# A nanobody against the strands and loops of GAR1

The target is GAR1 from the archaeon Methanohalophilus, a subunit of the H/ACA ribonucleoprotein complex that converts uridine in RNA to pseudouridine.

Target sequence: MKRLGTVSSIDGQGKLVIRAAEGLTSGSLKDLPRIGSVVMDQKVKRIGKVSSVIGPVSSPYVVVKVAKSVSFSELKACVNQKLYVK

Starting nanobody: QVQLQESGGGLVQAGGSLRLSCAASGNTFSSYDFGWYRQAPGKERELVASINTNGRTLYADSVKGRFTISRDNAKNTVYLQMNSLKPEDTAVYYCAAAKPGPLPNSVFIMSADQYWGQGTQVTVSS

Backbone model:
Amino acid sequence: MKRLGTVSSIDGQGKLVIRAAEGLTSGSLKDLPRIGSVVMDQKVKRIGKVSSVIGPVSSPYVVVKVAKSVSFSELKACVNQKLYVK
Amino acid sequence: QVQLQESGGGLVQAGGSLRLSCAASGNTFSSYDFGWYRQAPGKERELVASINTNGRTLYADSVKGRFTISRDNAKNTVYLQMNSLKPEDTAVYYCAAAKPGPLPNSVFIMSADQYWGQGTQVTVSS
Repeated sequence: MKRLGTVSSIDGQGKLVIRAAEGLTSGSLKDLPRIGSVVMDQKVKRIGKVSSVIGPVSSPYVVVKVAKSVSFSELKACVNQKLYVK
Repeated sequence: QVQLQESGGGLVQAGGSLRLSCAASGNTFSSYDFGWYRQAPGKERELVASINTNGRTLYADSVKGRFTISRDNAKNTVYLQMNSLKPEDTAVYYCAAAKPGPLPNSVFIMSADQYWGQGTQVTVSS
């Protein structure tokens, strides 16, 4: 389980915007999280899947489409929390 | 829906230049971000350059200073000017379009909902 980064916000579509962890990438697409990767919290609860990656390449942001099983209160609790990828 | 058609690929000697064009059809060109990607034989598809609706750009390190992405909203066309070409630039080049991401003035690297062109071959001989 690899650290993805810290949730910075929830967008207008209810997706999580994550500031990628330091060292996650050096500008190669191979180092970036893949679209569709399963995203989990510290307790290994499934939060959603990676839906997009946006620049800059050296410090990317990751957008996560949240799983339907995640309640609204759980979604809000993710802000400022670390998330992980398998 | 947006449809993308690339042109301008071909064979060129190392050190030469090519200009790729991506014509976008549809009434919403100005509301899309665009990118150029490439895939060499045996390699994964990689981002080359992207440009957002405000003209902000992002380049892969391997092409910085040699390639320039631009957009012409009046012609519904995205360009990739490729200078100082090297044999390692040989690949199929793809134009892609995506709606802007959630962060203001960001540029996309990859998205689940990208529209893709069919690609144009660029071959750089030594």

The site centers on the target strand from S51 to G55. Nearby lie L29, L32, I35, V57, Y61 and V63, along with the charged D11 and K15. The binder's CDR3 pairs with this strand through backbone hydrogen bonds, while CDR2 and the framework add contacts. Numbering is sequential along each chain, not by an antibody scheme.

Every structure and effect on binding here is computed, not measured. Each mutant is compared with the parent, the best design up to that point.

## 1. What does F108I do in CDR3?

F108I is predicted to be strongly beneficial and enters the parent. The binder's F108 only grazes target V53 and I54, and the smaller isoleucine just brushes V53. Elsewhere, binder E44 gains a salt bridge to target R34, while binder L103 loses V17 and I54. Local contacts hardly explain the gain; a β-branched residue may better suit this strand-like stretch.

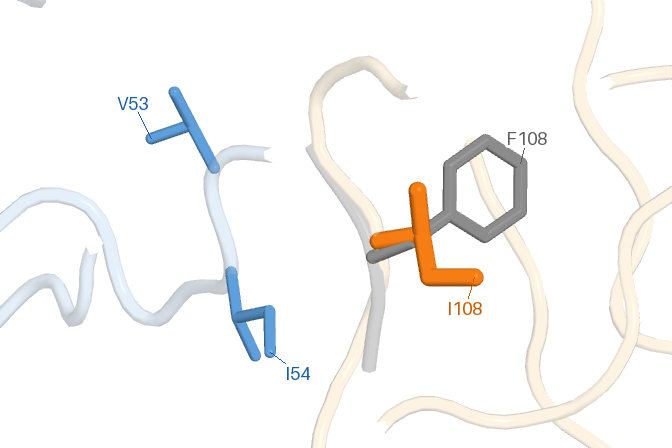
F108I beside target V53 and I54, with the old side chain gray, the new one orange and target residues blue. Only one of the repeated predictions is pictured each time, with dashes for its possible hydrogen bonds; the text goes by what most predictions agree on, which may be fewer bonds.

## 2. How does G101E fare?

This substitution is computed to be favorable and is kept. Glycine scarcely reaches target I54, whereas glutamate lies against I54 and V63, contacts that binder P102 gives up. Binder S111 also gains a hydrogen bond to target S52. These gains apparently outweigh placing a negative charge near the target's D11.

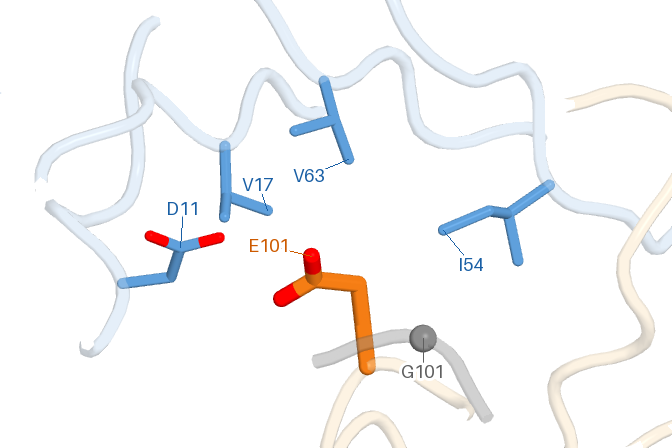
G101E with target D11, V17, I54 and V63.

## 3. What happens with L58D, L103Y and S106G together?

The combination is predicted to be strongly deleterious. In CDR2, D58 hydrogen-bonds to the backbone of target V57. In CDR3, Y103 keeps leucine's contacts with target V17, I54 and Y61, and G106 only skims I54. Binder E101 gains a salt bridge to K15, but binder I109 loses target L29 and L32. That lost hydrophobic contact may matter, though no single substitution can be blamed.

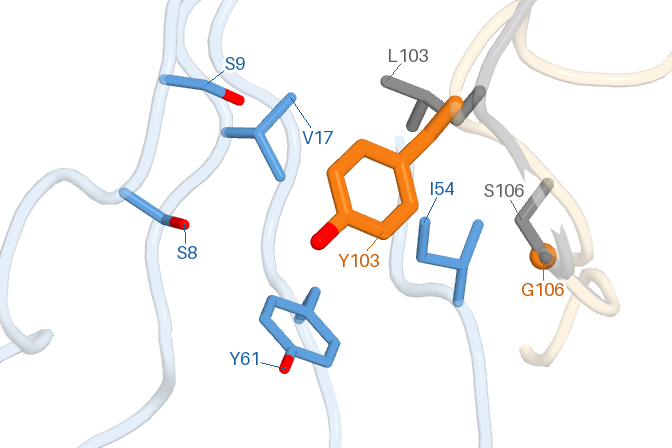
L103Y and S106G with target S8, S9, V17, I54 and Y61, the old binder laid onto the new pose.

## 4. What comes of pairing L103I with S111D?

The pair is predicted to be beneficial, and both carry forward. Binder I103 keeps target Y61 but gives up V17 and I54. D111 hydrogen-bonds to target S52 as serine did, and binder M110 adds a backbone hydrogen bond to S52. Firmer pairing along the strand could explain the gain, but the credit cannot be divided.

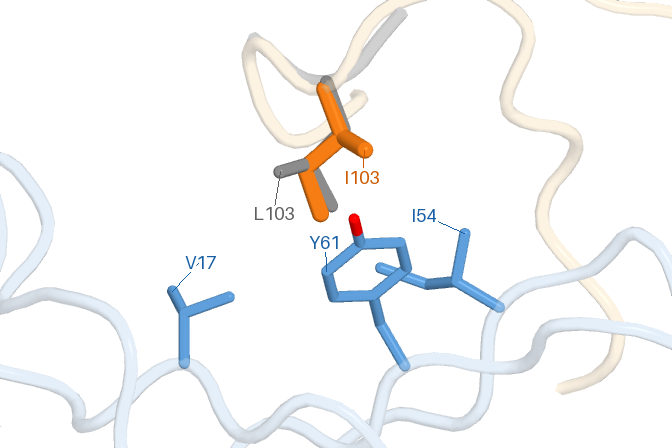
L103I with target V17, I54 and Y61.

## 5. Does L58I change anything?

L58I is predicted to be neutral, so the parent keeps leucine. Isoleucine retains the contact with target V57 and adds G55. This part of the site seems to accept either aliphatic shape.

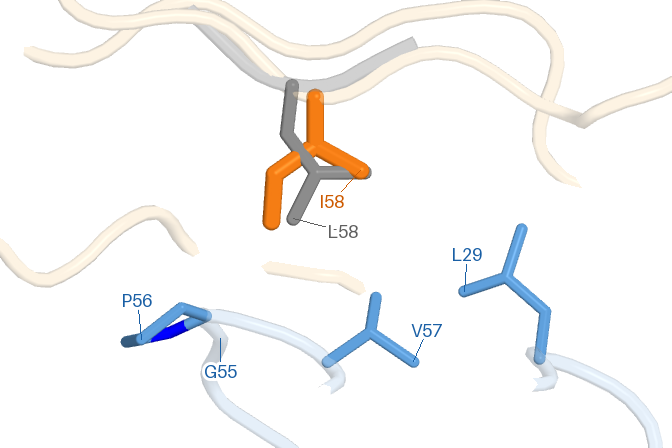
L58I with target L29, G55, P56 and V57.

## 6. What is the effect of I109T?

The computed effect is highly unfavorable. The parent's I109 nestles among target L29, L32, V53, I54 and G55, and its backbone hydrogen-bonds to V53. With threonine, no reliable complex is predicted. A shorter, polar side chain probably cannot fill this hydrophobic patch.

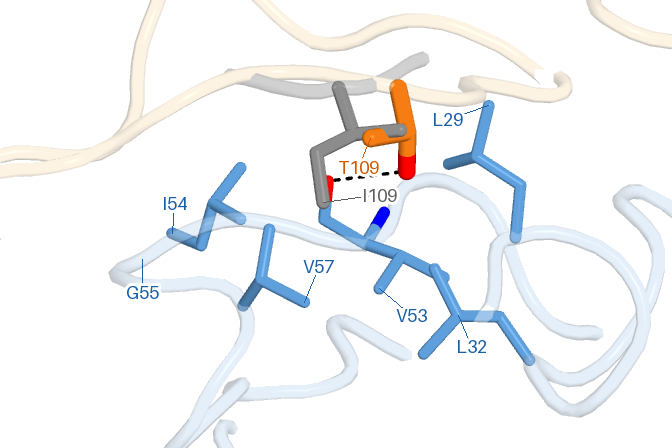
I109T with target L29, L32, V53, I54, G55 and V57.

## 7. How do L58R, I108Q and D111F act together?

They are predicted to be severely deleterious, leaving the binder's placement uncertain. In the parent, L58 touches target V57, I108 grazes V53 and I54, and D111 hydrogen-bonds to S52. The mutant makes the first two positions polar and removes the hydrogen-bonding group from the third. Any of these changes could be responsible.

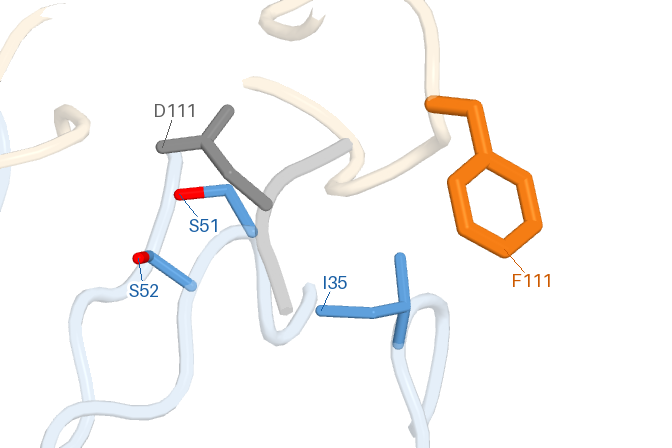
D111F with target I35, S51 and S52, the mutant laid onto the parent's pose.

## 8. What does A112G do?

A112G is computed to be unfavorable. The binder's backbone hydrogen bond to target S51 survives, but alanine's packing against that residue is gone. Losing the methyl group probably costs both a snug contact and some backbone rigidity.

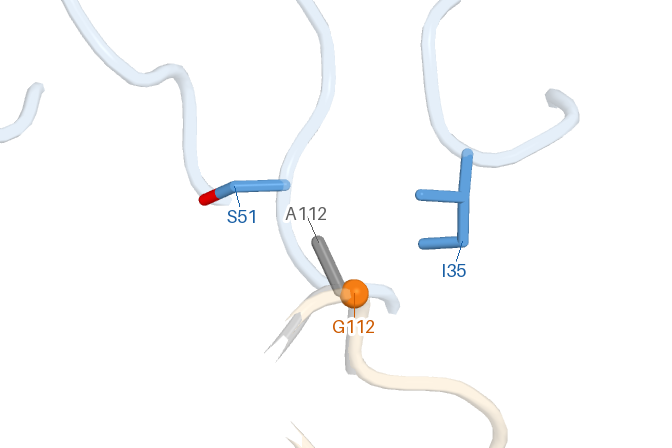
A112G with target I35 and S51.

## 9. How does the interface respond to S106D?

The substitution is predicted to be strongly deleterious. Binder S106 lightly touches target I54 and G55. Aspartate presses more closely on I54, and binder E101 loses contact with target D11. Holding a carboxylate against a nonpolar side chain may cost more than the closer fit returns.

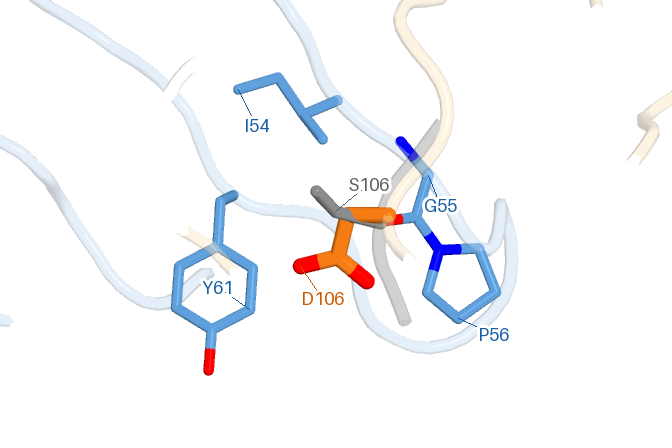
S106D with target I54, G55, P56 and Y61.

## 10. What follows from A112N?

A112N is computed to be very unfavorable. Asparagine keeps alanine's packing and backbone hydrogen bond with target S51 and also reaches I35. The added contact sets a polar amide against a hydrophobic residue, a likely mismatch.

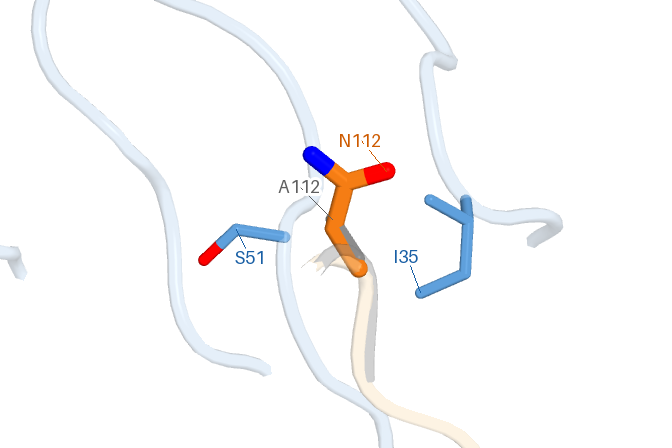
A112N with target I35 and S51.

## 11. What about I109S?

Serine here is predicted to be strongly deleterious and, like threonine, yields no trustworthy binding arrangement. It has little with which to replace isoleucine's cover of target L29, L32 and V53. Both mutants point to the binder's I109 as a hydrophobic anchor.

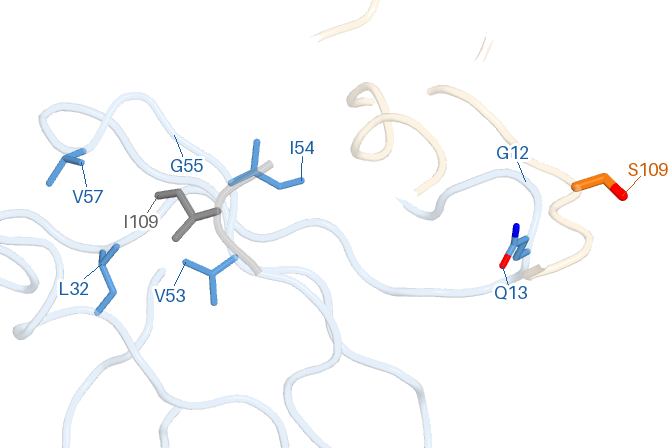
I109S with target G12, Q13, L32, V53, I54, G55 and V57, the mutant laid onto the parent's pose.

## 12. How does L58K fare in CDR2?

L58K is computed to be highly unfavorable. Leucine rests against target V57, whereas the lysine mutant cannot be placed with confidence. A charge seems ill suited to this nonpolar spot, which also fits the earlier mutants containing D58 or R58.

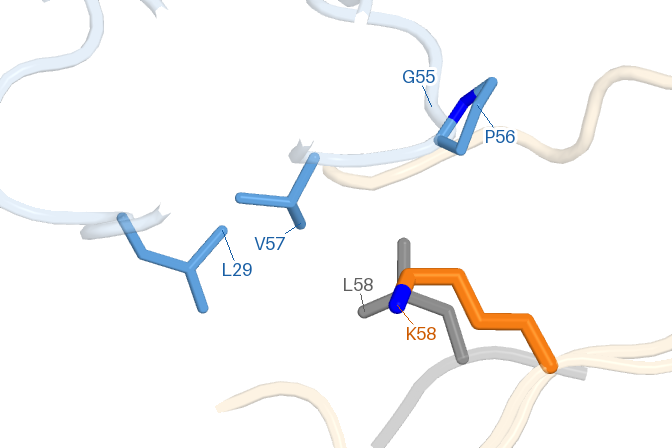
L58K with target L29, G55, P56 and V57.

## 13. What happens with E101L?

The predicted effect is strongly deleterious. Leucine removes the like-charge pairing with target D11, but of glutamate's contacts with D11, I54 and V63, it retains only I54. The binder also loses the M110 hydrogen bond to S52 and the D113 salt bridge to K15. Glutamate may help position the whole loop in a way that neither leucine nor glycine does.

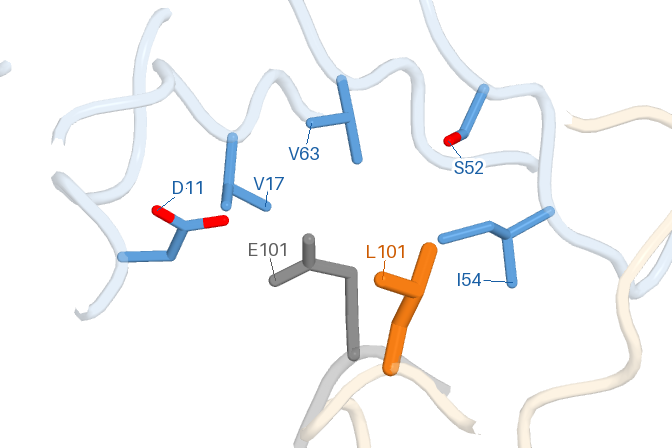
E101L with target D11, V17, S52, I54 and V63.

## 14. What does A112L bring?

A112L is predicted to be deleterious, though less so than asparagine. Leucine preserves the interactions with target S51 and extends to I35. Even a nonpolar addition does not help, suggesting that the space fits little more than a methyl group.

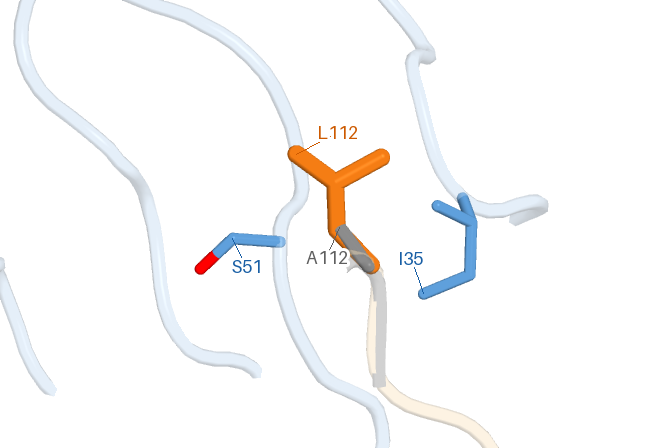
A112L with target I35 and S51.

## 15. What is the joint effect of F34M, L58I and K99L?

The trio is computed to be favorable and becomes the parent. Binder I58 again adds target G55 to its V57 contact. Positions 34 in CDR1 and 99 in CDR3 have no stable target contact before or after. Since L58I alone is predicted to be neutral, the gain probably involves one or both of the others, perhaps through loop support, but the contacts do not explain it.

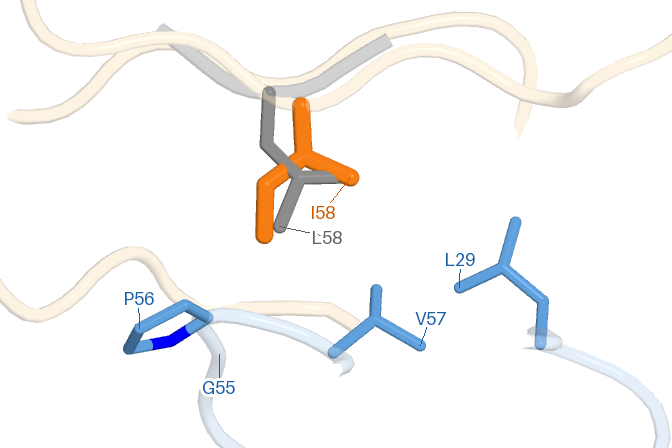
L58I with target L29, G55, P56 and V57.

## 16. How do S106N and D111P behave as a pair?

Together they are predicted to be severely deleterious, and no dependable pose emerges. The parent's S106 skims target I54 and G55, and its D111 hydrogen-bonds to S52. Proline cannot make that side-chain bond and may distort the paired strand, while asparagine adds polar bulk near I54. Their effects cannot be separated.

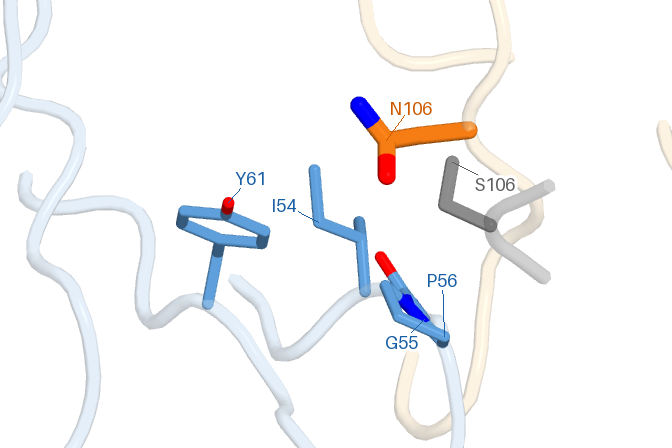
S106N with target I54, G55, P56 and Y61.

## 17. What results from I58F, D111L and D113E?

This mutant is computed to be very unfavorable, with its docking left unresolved. It puts a ring where binder I58 meets target G55 and V57, removes the D111 group that bonds to S52, and lengthens the side chain that forms the salt bridge to K15. Which change matters most is unclear.

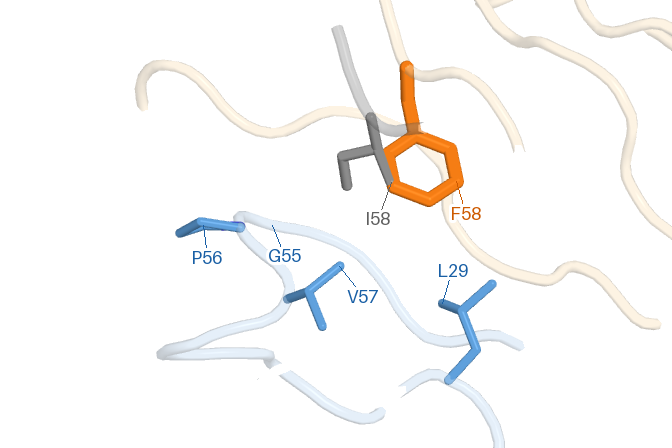
I58F with target L29, G55, P56 and V57.

## 18. What do V107A and D111E do together?

The pair is predicted to be strongly deleterious. Binder A107 keeps the backbone hydrogen bond to target G55, and E111 still bonds to S52. Some CDR3 packing is gained, but binder L47 loses target L29, I58 loses V57, and M110 loses its hydrogen bond to S52. The binder appears to shift, and either substitution could be the cause.

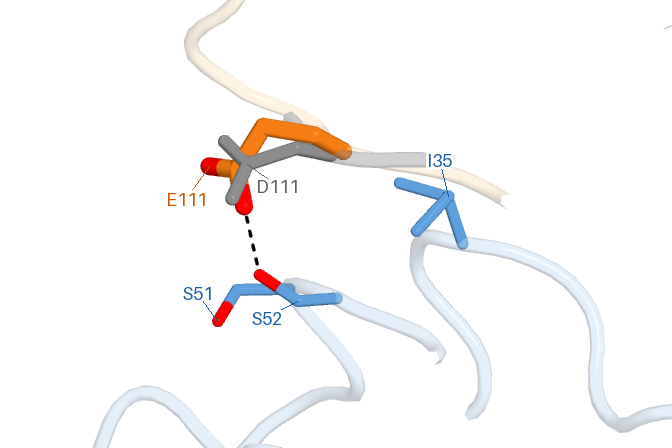
D111E with target I35, S51 and S52.

## What does this target want from a binder?

The best design is mutant 15, carrying F34M, L58I, K99L, G101E, L103I, F108I and S111D. Its modelled interface is confident, and it is predicted to be strongly favorable relative to the start.

Final nanobody: QVQLQESGGGLVQAGGSLRLSCAASGNTFSSYDMGWYRQAPGKERELVASINTNGRTIYADSVKGRFTISRDNAKNTVYLQMNSLKPEDTAVYYCAAALPEPIPNSVIIMDADQYWGQGTQVTVSS

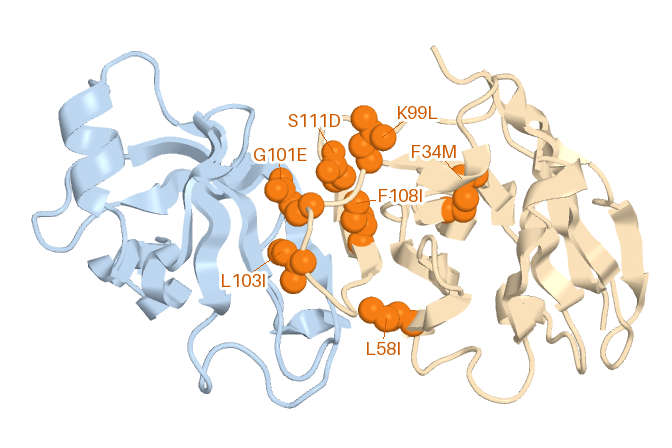
The final complex, with the target pale blue, the binder pale orange and side chains that differ from the start as orange spheres.

The predictions favor a CDR3 that pairs with the target strand, with binder V107, I109, M110 and A112 making backbone hydrogen bonds along S51 to G55. Position 109 needs a hydrophobic side chain like isoleucine for the patch around target L29, L32 and V53. Position 112 prefers alanine, 108 prefers isoleucine to phenylalanine, and 58 takes leucine or isoleucine against target V57.

Glutamate is favored at binder position 101 despite nearby D11. The best design also sets I103 against target Y61, D111 against S52 and D113 against K15, though none of these is tested alone.

The predictions argue against small polar residues at 109, lysine at 58, aspartate at 106, leucine at 101, and either shrinking or enlarging A112. An added contact is no guarantee of better predicted binding, especially when it brings a polar group against a nonpolar surface.